The target is a MarR family DNA-binding transcriptional regulator from Streptosporangiales, possibly a single domain of it.

Target sequence: MTIRPEEDAERIRAGLGRELGGRLGTGVVLFHSAIAERLGINVTDWRCLEILLRTGPANPTRLAQHTGMSSAAIAQILGRLERAGLIVRRPDPSDGRRTLVHPISDPERDRELSEAFAGLARRVADLTSSFSEDQLAAIAAFMTGLADIMESEAAALRRGRPTGR

Starting nanobody, numbered sequentially along the chain: QVQLQESGGGLVQAGGSLRLSCAASGRISSDYVMGWFRQAPGTEREFVAAINWKDGSTYYADSVKGRFTISIDKAKNTVYLQMNSLKPEDTAVYYCAAGRDYFGEPRWSYWGQGTQVTVSS

Backbone model:
Amino acid sequence: MTIRPEEDAERIRAGLGRELGGRLGTGVVLFHSAIAERLGINVTDWRCLEILLRTGPANPTRLAQHTGMSSAAIAQILGRLERAGLIVRRPDPSDGRRTLVHPISDPERDRELSEAFAGLARRVADLTSSFSEDQLAAIAAFMTGLADIMESEAAALRRGRPTGR
Amino acid sequence: QVQLQESGGGLVQAGGSLRLSCAASGRISSDYVMGWFRQAPGTEREFVAAINWKDGSTYYADSVKGRFTISIDKAKNTVYLQMNSLKPEDTAVYYCAAGRDYFGEPRWSYWGQGTQVTVSS
């Protein structure tokens, strides 16, 4: 007798919970920590730089809003990134009283980062090559929903005192 | 190193058209994505369109689909944005950007200085 569909689905959901709460979360942190180590910065600094690379130049207030970090923490991160030669500050053309933080381009560093992510992308493509289009659509919907949940739960933790303080 | 220079911005009436150009100086390798972003005052910079340098595949923000067309001329190291049926909401500084594609998400390492597009009602 094959396993009934309801039992398979429940087993699969339990497995998803274990991976999300444990191994996948750890793996994501380890990968980004390895990226940060190659850049000579800590993982928090790398996450801030990554925002600039994905969304373009930004002022420190916007970076604080995106990360949920204090202005003091952002100032320390930006100081480290500047000393590492990873950012530069320029006057904001729309408001000369403010500065914009720009990532500094480095072709060799950009190539190294691209190669690291391309390696990941290749392995994920191999993993997904055995799924049907309907299965891939379901996976994509799940990944999008999970990202939204994680972002909103992280924001709730920053606003509130979830540990009873 | 890649340096990007936008041109073609200006003032246009609603319903009109403009073509933006972005000339790249320096070597553009086949794994680059070229794109356009825009930023209106008081807003965050938003994605407009992108084109893969190697295979020419294109991507558009929903707000511009059917009205804007991105294209490249590899011989001139230039990316274009043809903007038709312009609306006042399209008013912004338009930025050219370039970067390598990472897992379906470009890391935009190079940015131009921007060109102003103003659409009057």

All structures and binding outcomes here are computed predictions, and none comes from an assay.

Round 1 makes R100M/R107L in CDR3 of the starting design, the initial reference. R100 lies against target S114, near the like-charged R111, while R107 touches target L53 and forms a salt bridge with E50, close to R54. Predicted affinity is about the same, and the reference stands. M100 contacts target D110 and S114, and L107 contacts L53 and R54. Relief of charge repulsion may offset the lost salt bridge.

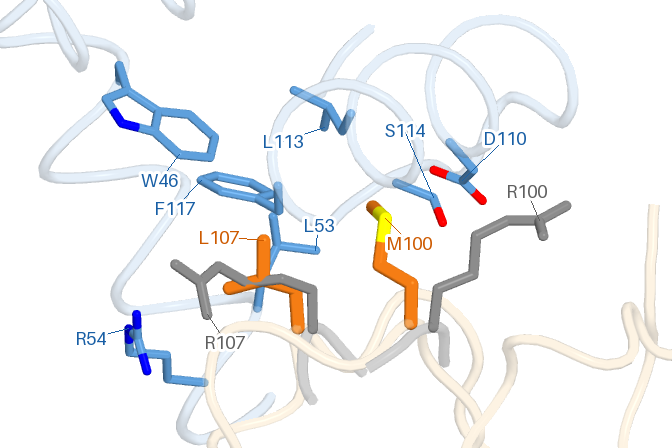
R100M/R107L near target L53, R54, D110 and S114, with old side chains gray, new ones orange and target residues blue. In every panel, a dashed line is a polar contact in that particular model; the discussion ignores those that don't recur across predictions.

Round 2 tests D31E/R107K. D31, in CDR1, only grazes target S114, and R107 pairs with target E50. The calculation strongly disfavors the variant and cannot place it reliably. Both mutations preserve charge, so charge alone is evidently insufficient, but the contacts do not explain the loss.

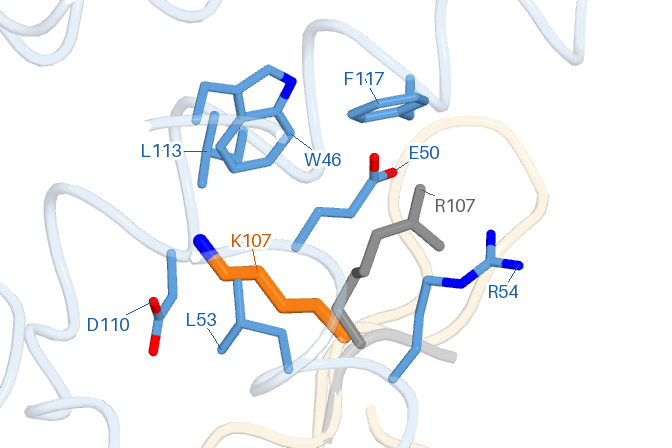
R107K, laid onto the reference pose, near target E50, L53 and R54.

Round 3 combines Y102V/R107L. Y102, in CDR3, rests against target L113, S114 and F117 and hydrogen bonds to the D110 backbone; R107 still pairs with E50. Predicted affinity is higher, and this becomes the reference. V102 retains contact with target F117, L107 meets L53, R54 and L113, and binder F103 now reaches F117. Binder E105 gains a backbone hydrogen bond to target R54. The smaller valine may let its hydrophobic neighbors settle closer, although neither mutation is tested alone.

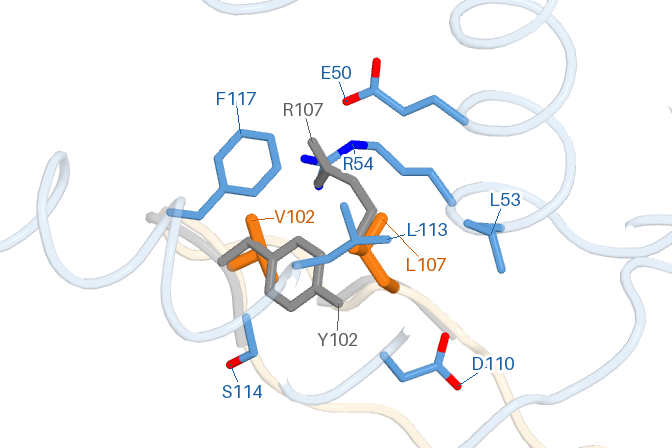
Y102V/R107L near target L53, R54, L113 and F117.

Round 4 introduces F103Y/L107D. F103 covers the helical target residues F117, L120, A121 and V124, and L107 lies against L53, R54 and L113. Predicted affinity is much lower, with no dependable binding mode. Both mutations bring polar groups to largely hydrophobic surfaces, where shedding water is probably costly.

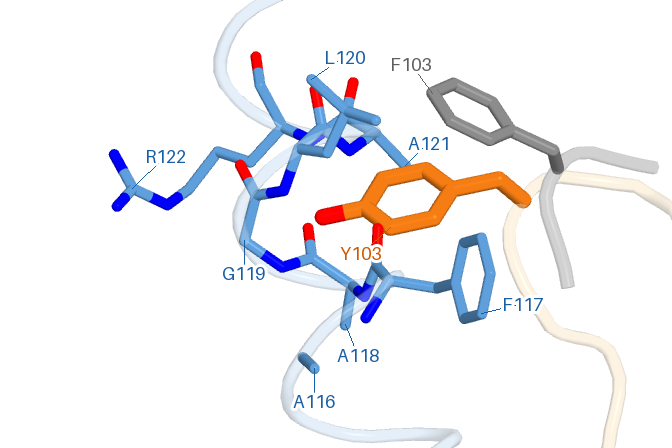
F103Y, laid onto the reference pose, near target F117, L120 and A121.

In round 5, V102Y/L107E replaces the valine touching target F117 and the leucine between target L53 and L113. This pair is strongly disfavored by the calculation, which finds no convincing placement. Tyrosine was accommodated at 102 earlier, so suspicion falls on glutamate, a negative charge among leucines and near target E50.

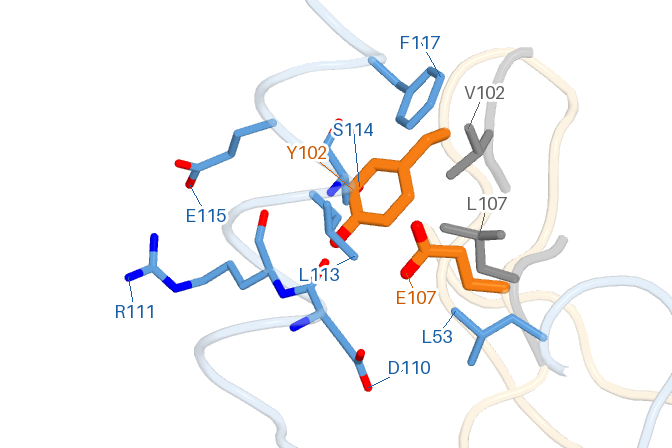
V102Y/L107E, laid onto the reference pose, near target L53, L113 and F117.

Round 6, F103K/L107K, exchanges the ring on the target's F117 to V124 patch and the leucine beside target L53. Predicted affinity falls far below the reference, and the pose is uncertain. Lysine has a long aliphatic stem, but its charged tip probably suits these nonpolar surfaces poorly.

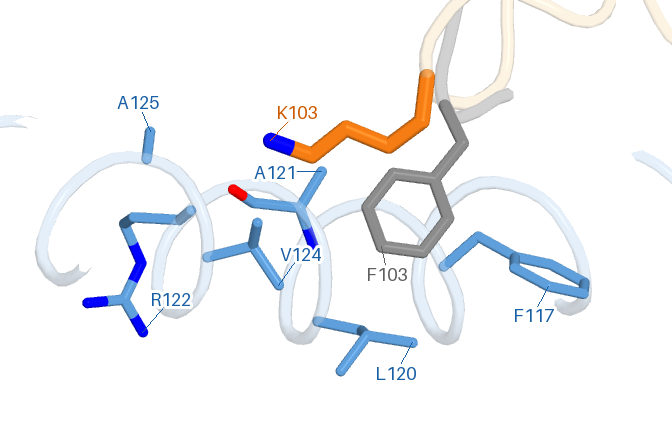
F103K, laid onto the reference pose, near target F117, L120 and V124.

Round 7 moves along CDR3 with W108V/S109Q. W108 contacts target L53 and R54 and makes a backbone-to-backbone hydrogen bond with L53; S109 hydrogen bonds to target D110. The calculation heavily disfavors the change and yields no trustworthy complex. Valine may cover too little surface, or glutamine may be too long for serine's hydrogen bond.

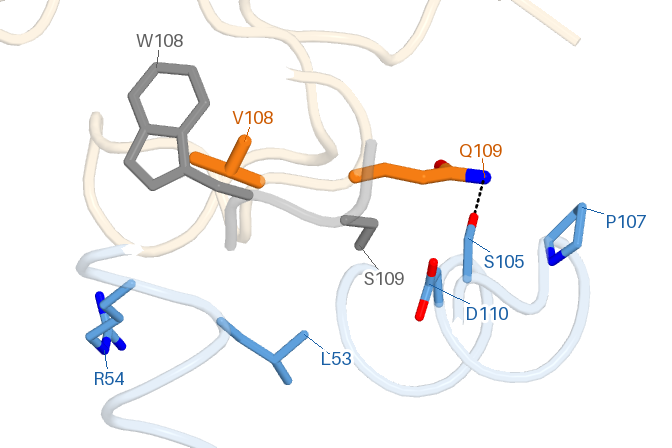
W108V/S109Q near target L53, R54 and D110.

Round 8 tries V102T/P106K. V102 touches target F117, whereas P106, also in CDR3, only brushes L53 and R54. Predicted affinity is lower. Both replacements keep those contacts, but binder F103 loses target F117 and binder E105 loses its backbone hydrogen bond to R54. Removing proline may loosen the loop, and threonine is a more polar partner for F117.

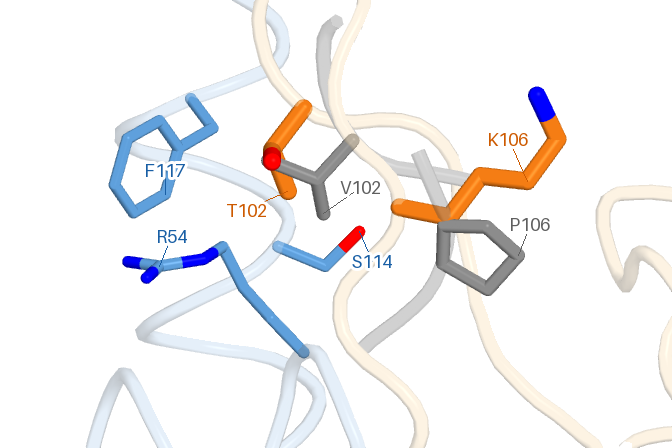
V102T/P106K near target R54, S114 and F117.

Round 9 pairs P106T/Y110F, changing the lightly contacting proline and a CDR3 tyrosine that rests on target loop residue S105. The variant is disfavored by the calculation. F110 still touches S105, but the contacts from binder F103 to target F117 and from the binder E105 backbone to R54 again disappear. This repetition suggests that proline shapes the loop, though the missing tyrosine hydroxyl may also matter.

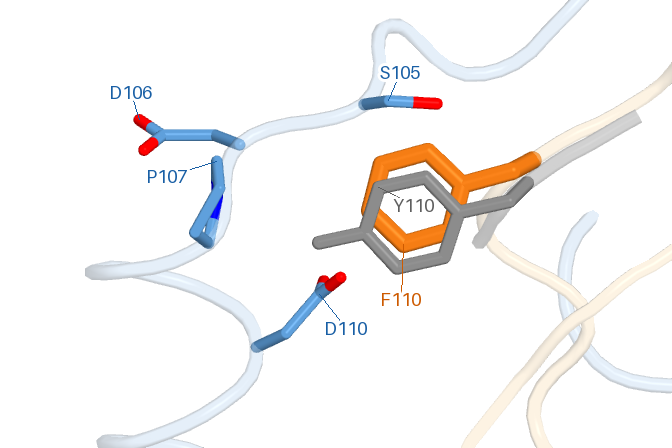
Y110F near target S105, P107 and D110.

Round 10 applies L107N/S109D to the leucine against target L53, R54 and L113 and the serine bonded to target D110. A large drop in predicted affinity follows, without a reliable pose. Asparagine probably weakens hydrophobic contact, while aspartate would face another negative charge in D110.

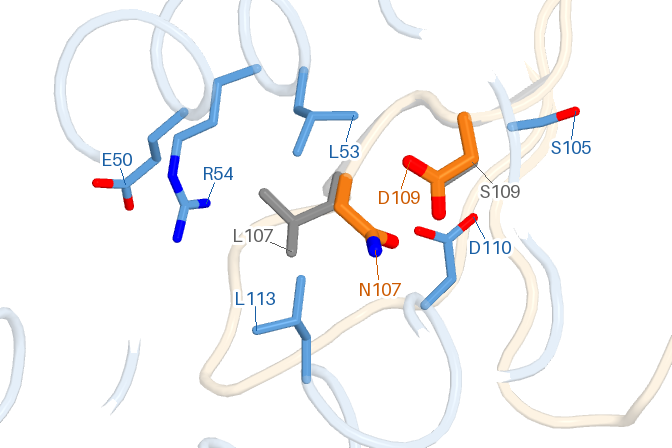
L107N/S109D, laid onto the reference pose, near target L53, L113 and D110.

Round 11 makes E105D/P106I. E105 lies against target R54 and hydrogen bonds to it through the backbone, with P106 at the edge of that contact. Predicted affinity is much lower. D105 forms a salt bridge with R54, but the backbone bond is gone, I106 makes little contact, and binder F103 loses target F117. A new ion pair apparently cannot make up for a poorer loop fit.

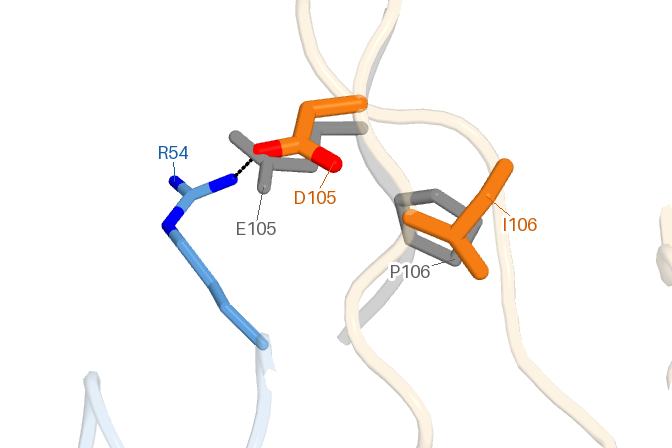
E105D/P106I beside target R54.

Round 12, P106A/W108F, alters the peripheral proline and the tryptophan lying on target L53 and R54. The calculation favors the reference over this variant. F108 keeps the backbone bond to L53 but loses the side-chain packing, and binder E105 loses its contacts with R54. The smaller ring may cover too little, and alanine may restrain the loop less than proline.

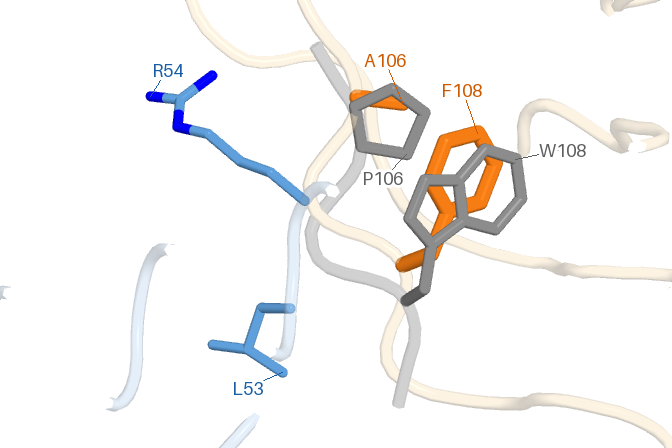
P106A/W108F beside target L53 and R54.

Round 13 tests V102T/L107V, at the contacts with target F117 and with target L53, R54 and L113, respectively. Predicted affinity is far lower, and no placement is convincing. Since T102 retained a pose in round 8, valine at 107 is the likelier cause: it is hydrophobic but perhaps too short to span the target leucines.

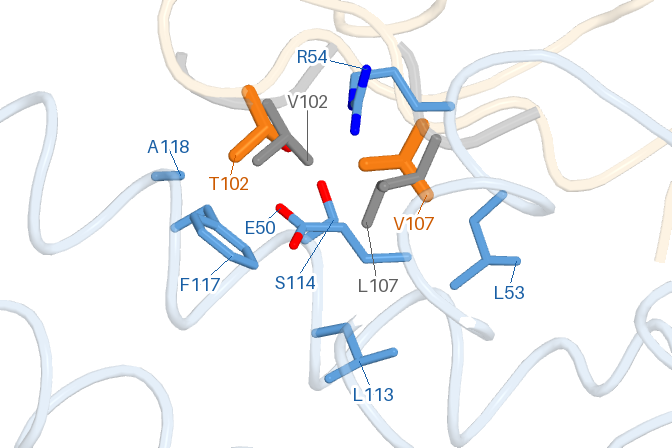
V102T/L107V near target L53, L113 and F117.

Round 14 introduces R100Q/L107N. In the reference, R100 touches target R111 and S114, and L107 bridges L53 and L113. The calculation strongly disfavors the pair and leaves its position unresolved. N107 also featured in round 10, which points toward the loss of leucine without clearing Q100.

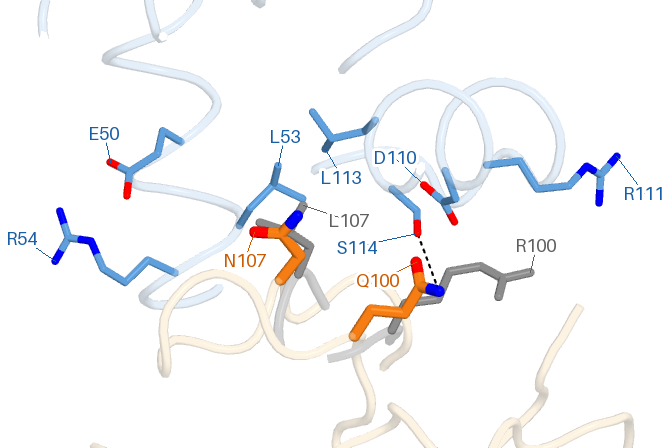
R100Q/L107N near target L53, R111, L113 and S114.

In round 15, V102Y/P106E changes the valine on target F117 and the proline skirting target L53 and R54. Predicted affinity drops sharply, with no reliable pose. Tyrosine might crowd the loop, but it coexisted with L107 in round 1, so losing proline is a plausible contributor.

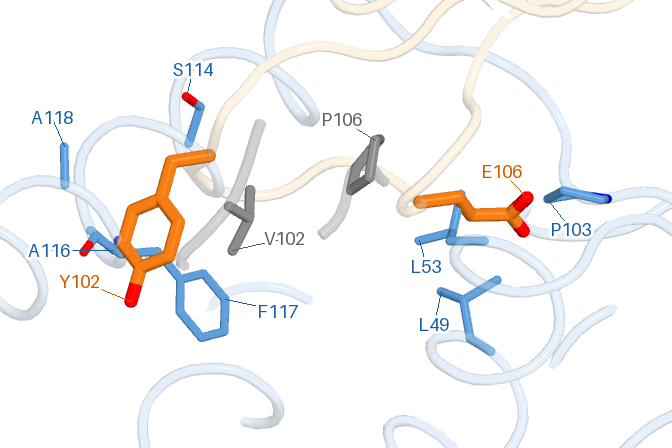
V102Y/P106E, laid onto the reference pose, near target L53, S114 and F117.

Round 16 combines S29F/F103W. S29, in CDR1, has no lasting target contact, while F103 covers target F117, L120, A121 and V124. The variant is favored by the calculation and becomes the reference. W103 covers the same patch, binder V102 gains target S114 as R100 loses it, and F29 stays off the interface. The larger ring may bury more hydrophobic surface, but an indirect effect of F29 cannot be excluded.

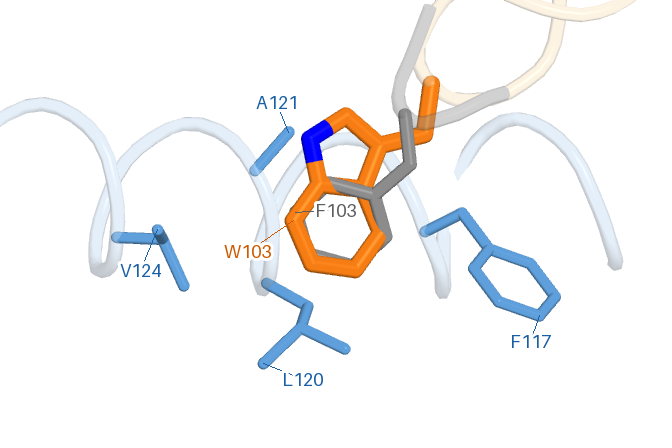
F103W against target F117, L120, A121 and V124.

Round 17 makes W103F/E105G. W103 occupies that hydrophobic patch, and E105 leans on target R54 and bonds to it through the backbone. Predicted affinity is higher, giving a new reference. F103 keeps the patch, and the backbones of binder F103, G104 and G105 hydrogen bond to R54, while that of V102 lets go. Binder L107 reaches target F117, and framework G42 bonds to target R62. Glycine probably lets the loop curl around R54, although its effect is not separated from the return to phenylalanine.

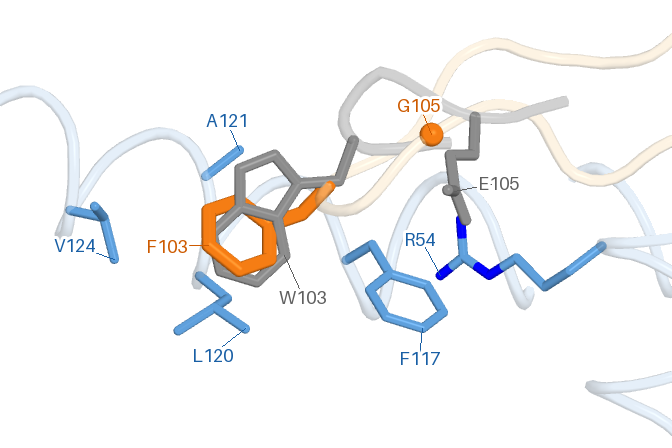
W103F/E105G near target R54, F117, L120 and V124.

The best design overall is that of round 17, carrying S29F/Y102V/E105G/R107L. Its predicted affinity is much higher than at the start, and its modelled interface is moderately confident.

Final sequence: QVQLQESGGGLVQAGGSLRLSCAASGRIFSDYVMGWFRQAPGTEREFVAAINWKDGSTYYADSVKGRFTISIDKAKNTVYLQMNSLKPEDTAVYYCAAGRDVFGGPLWSYWGQGTQVTVSS

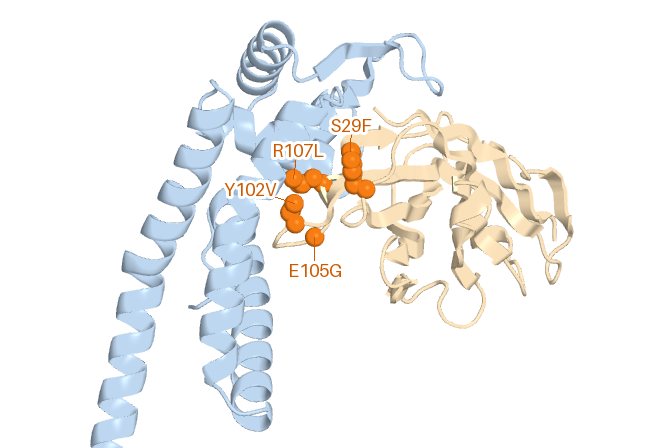
The final complex, with the target pale blue, the binder pale orange and side chains that differ from the start as orange spheres.

Against this target, the predictions favor a CDR3 that lays hydrophobic side chains on the helices and offers its backbone to target R54. On the binder, that means a compact valine at 102, phenylalanine or tryptophan at 103 over target F117 to V124, leucine at 107 between target L53 and L113, and tryptophan at 108 over L53 and R54. Glycine at 105 and proline at 106 appear to suit the turn. Binder S109 and Y110 supply hydrogen bonds to target D110, while framework E44, R45 and W111, never varied, meet target R62, H66, G56 and P57.

The calculations argue against polar or charged replacements at 103 and 107, a shorter side chain at 107, smaller ones at 108, longer or acidic ones at 109, and any tested substitute for P106. Because all mutations come in pairs, these preferences are inferences, best supported where the same pattern recurs.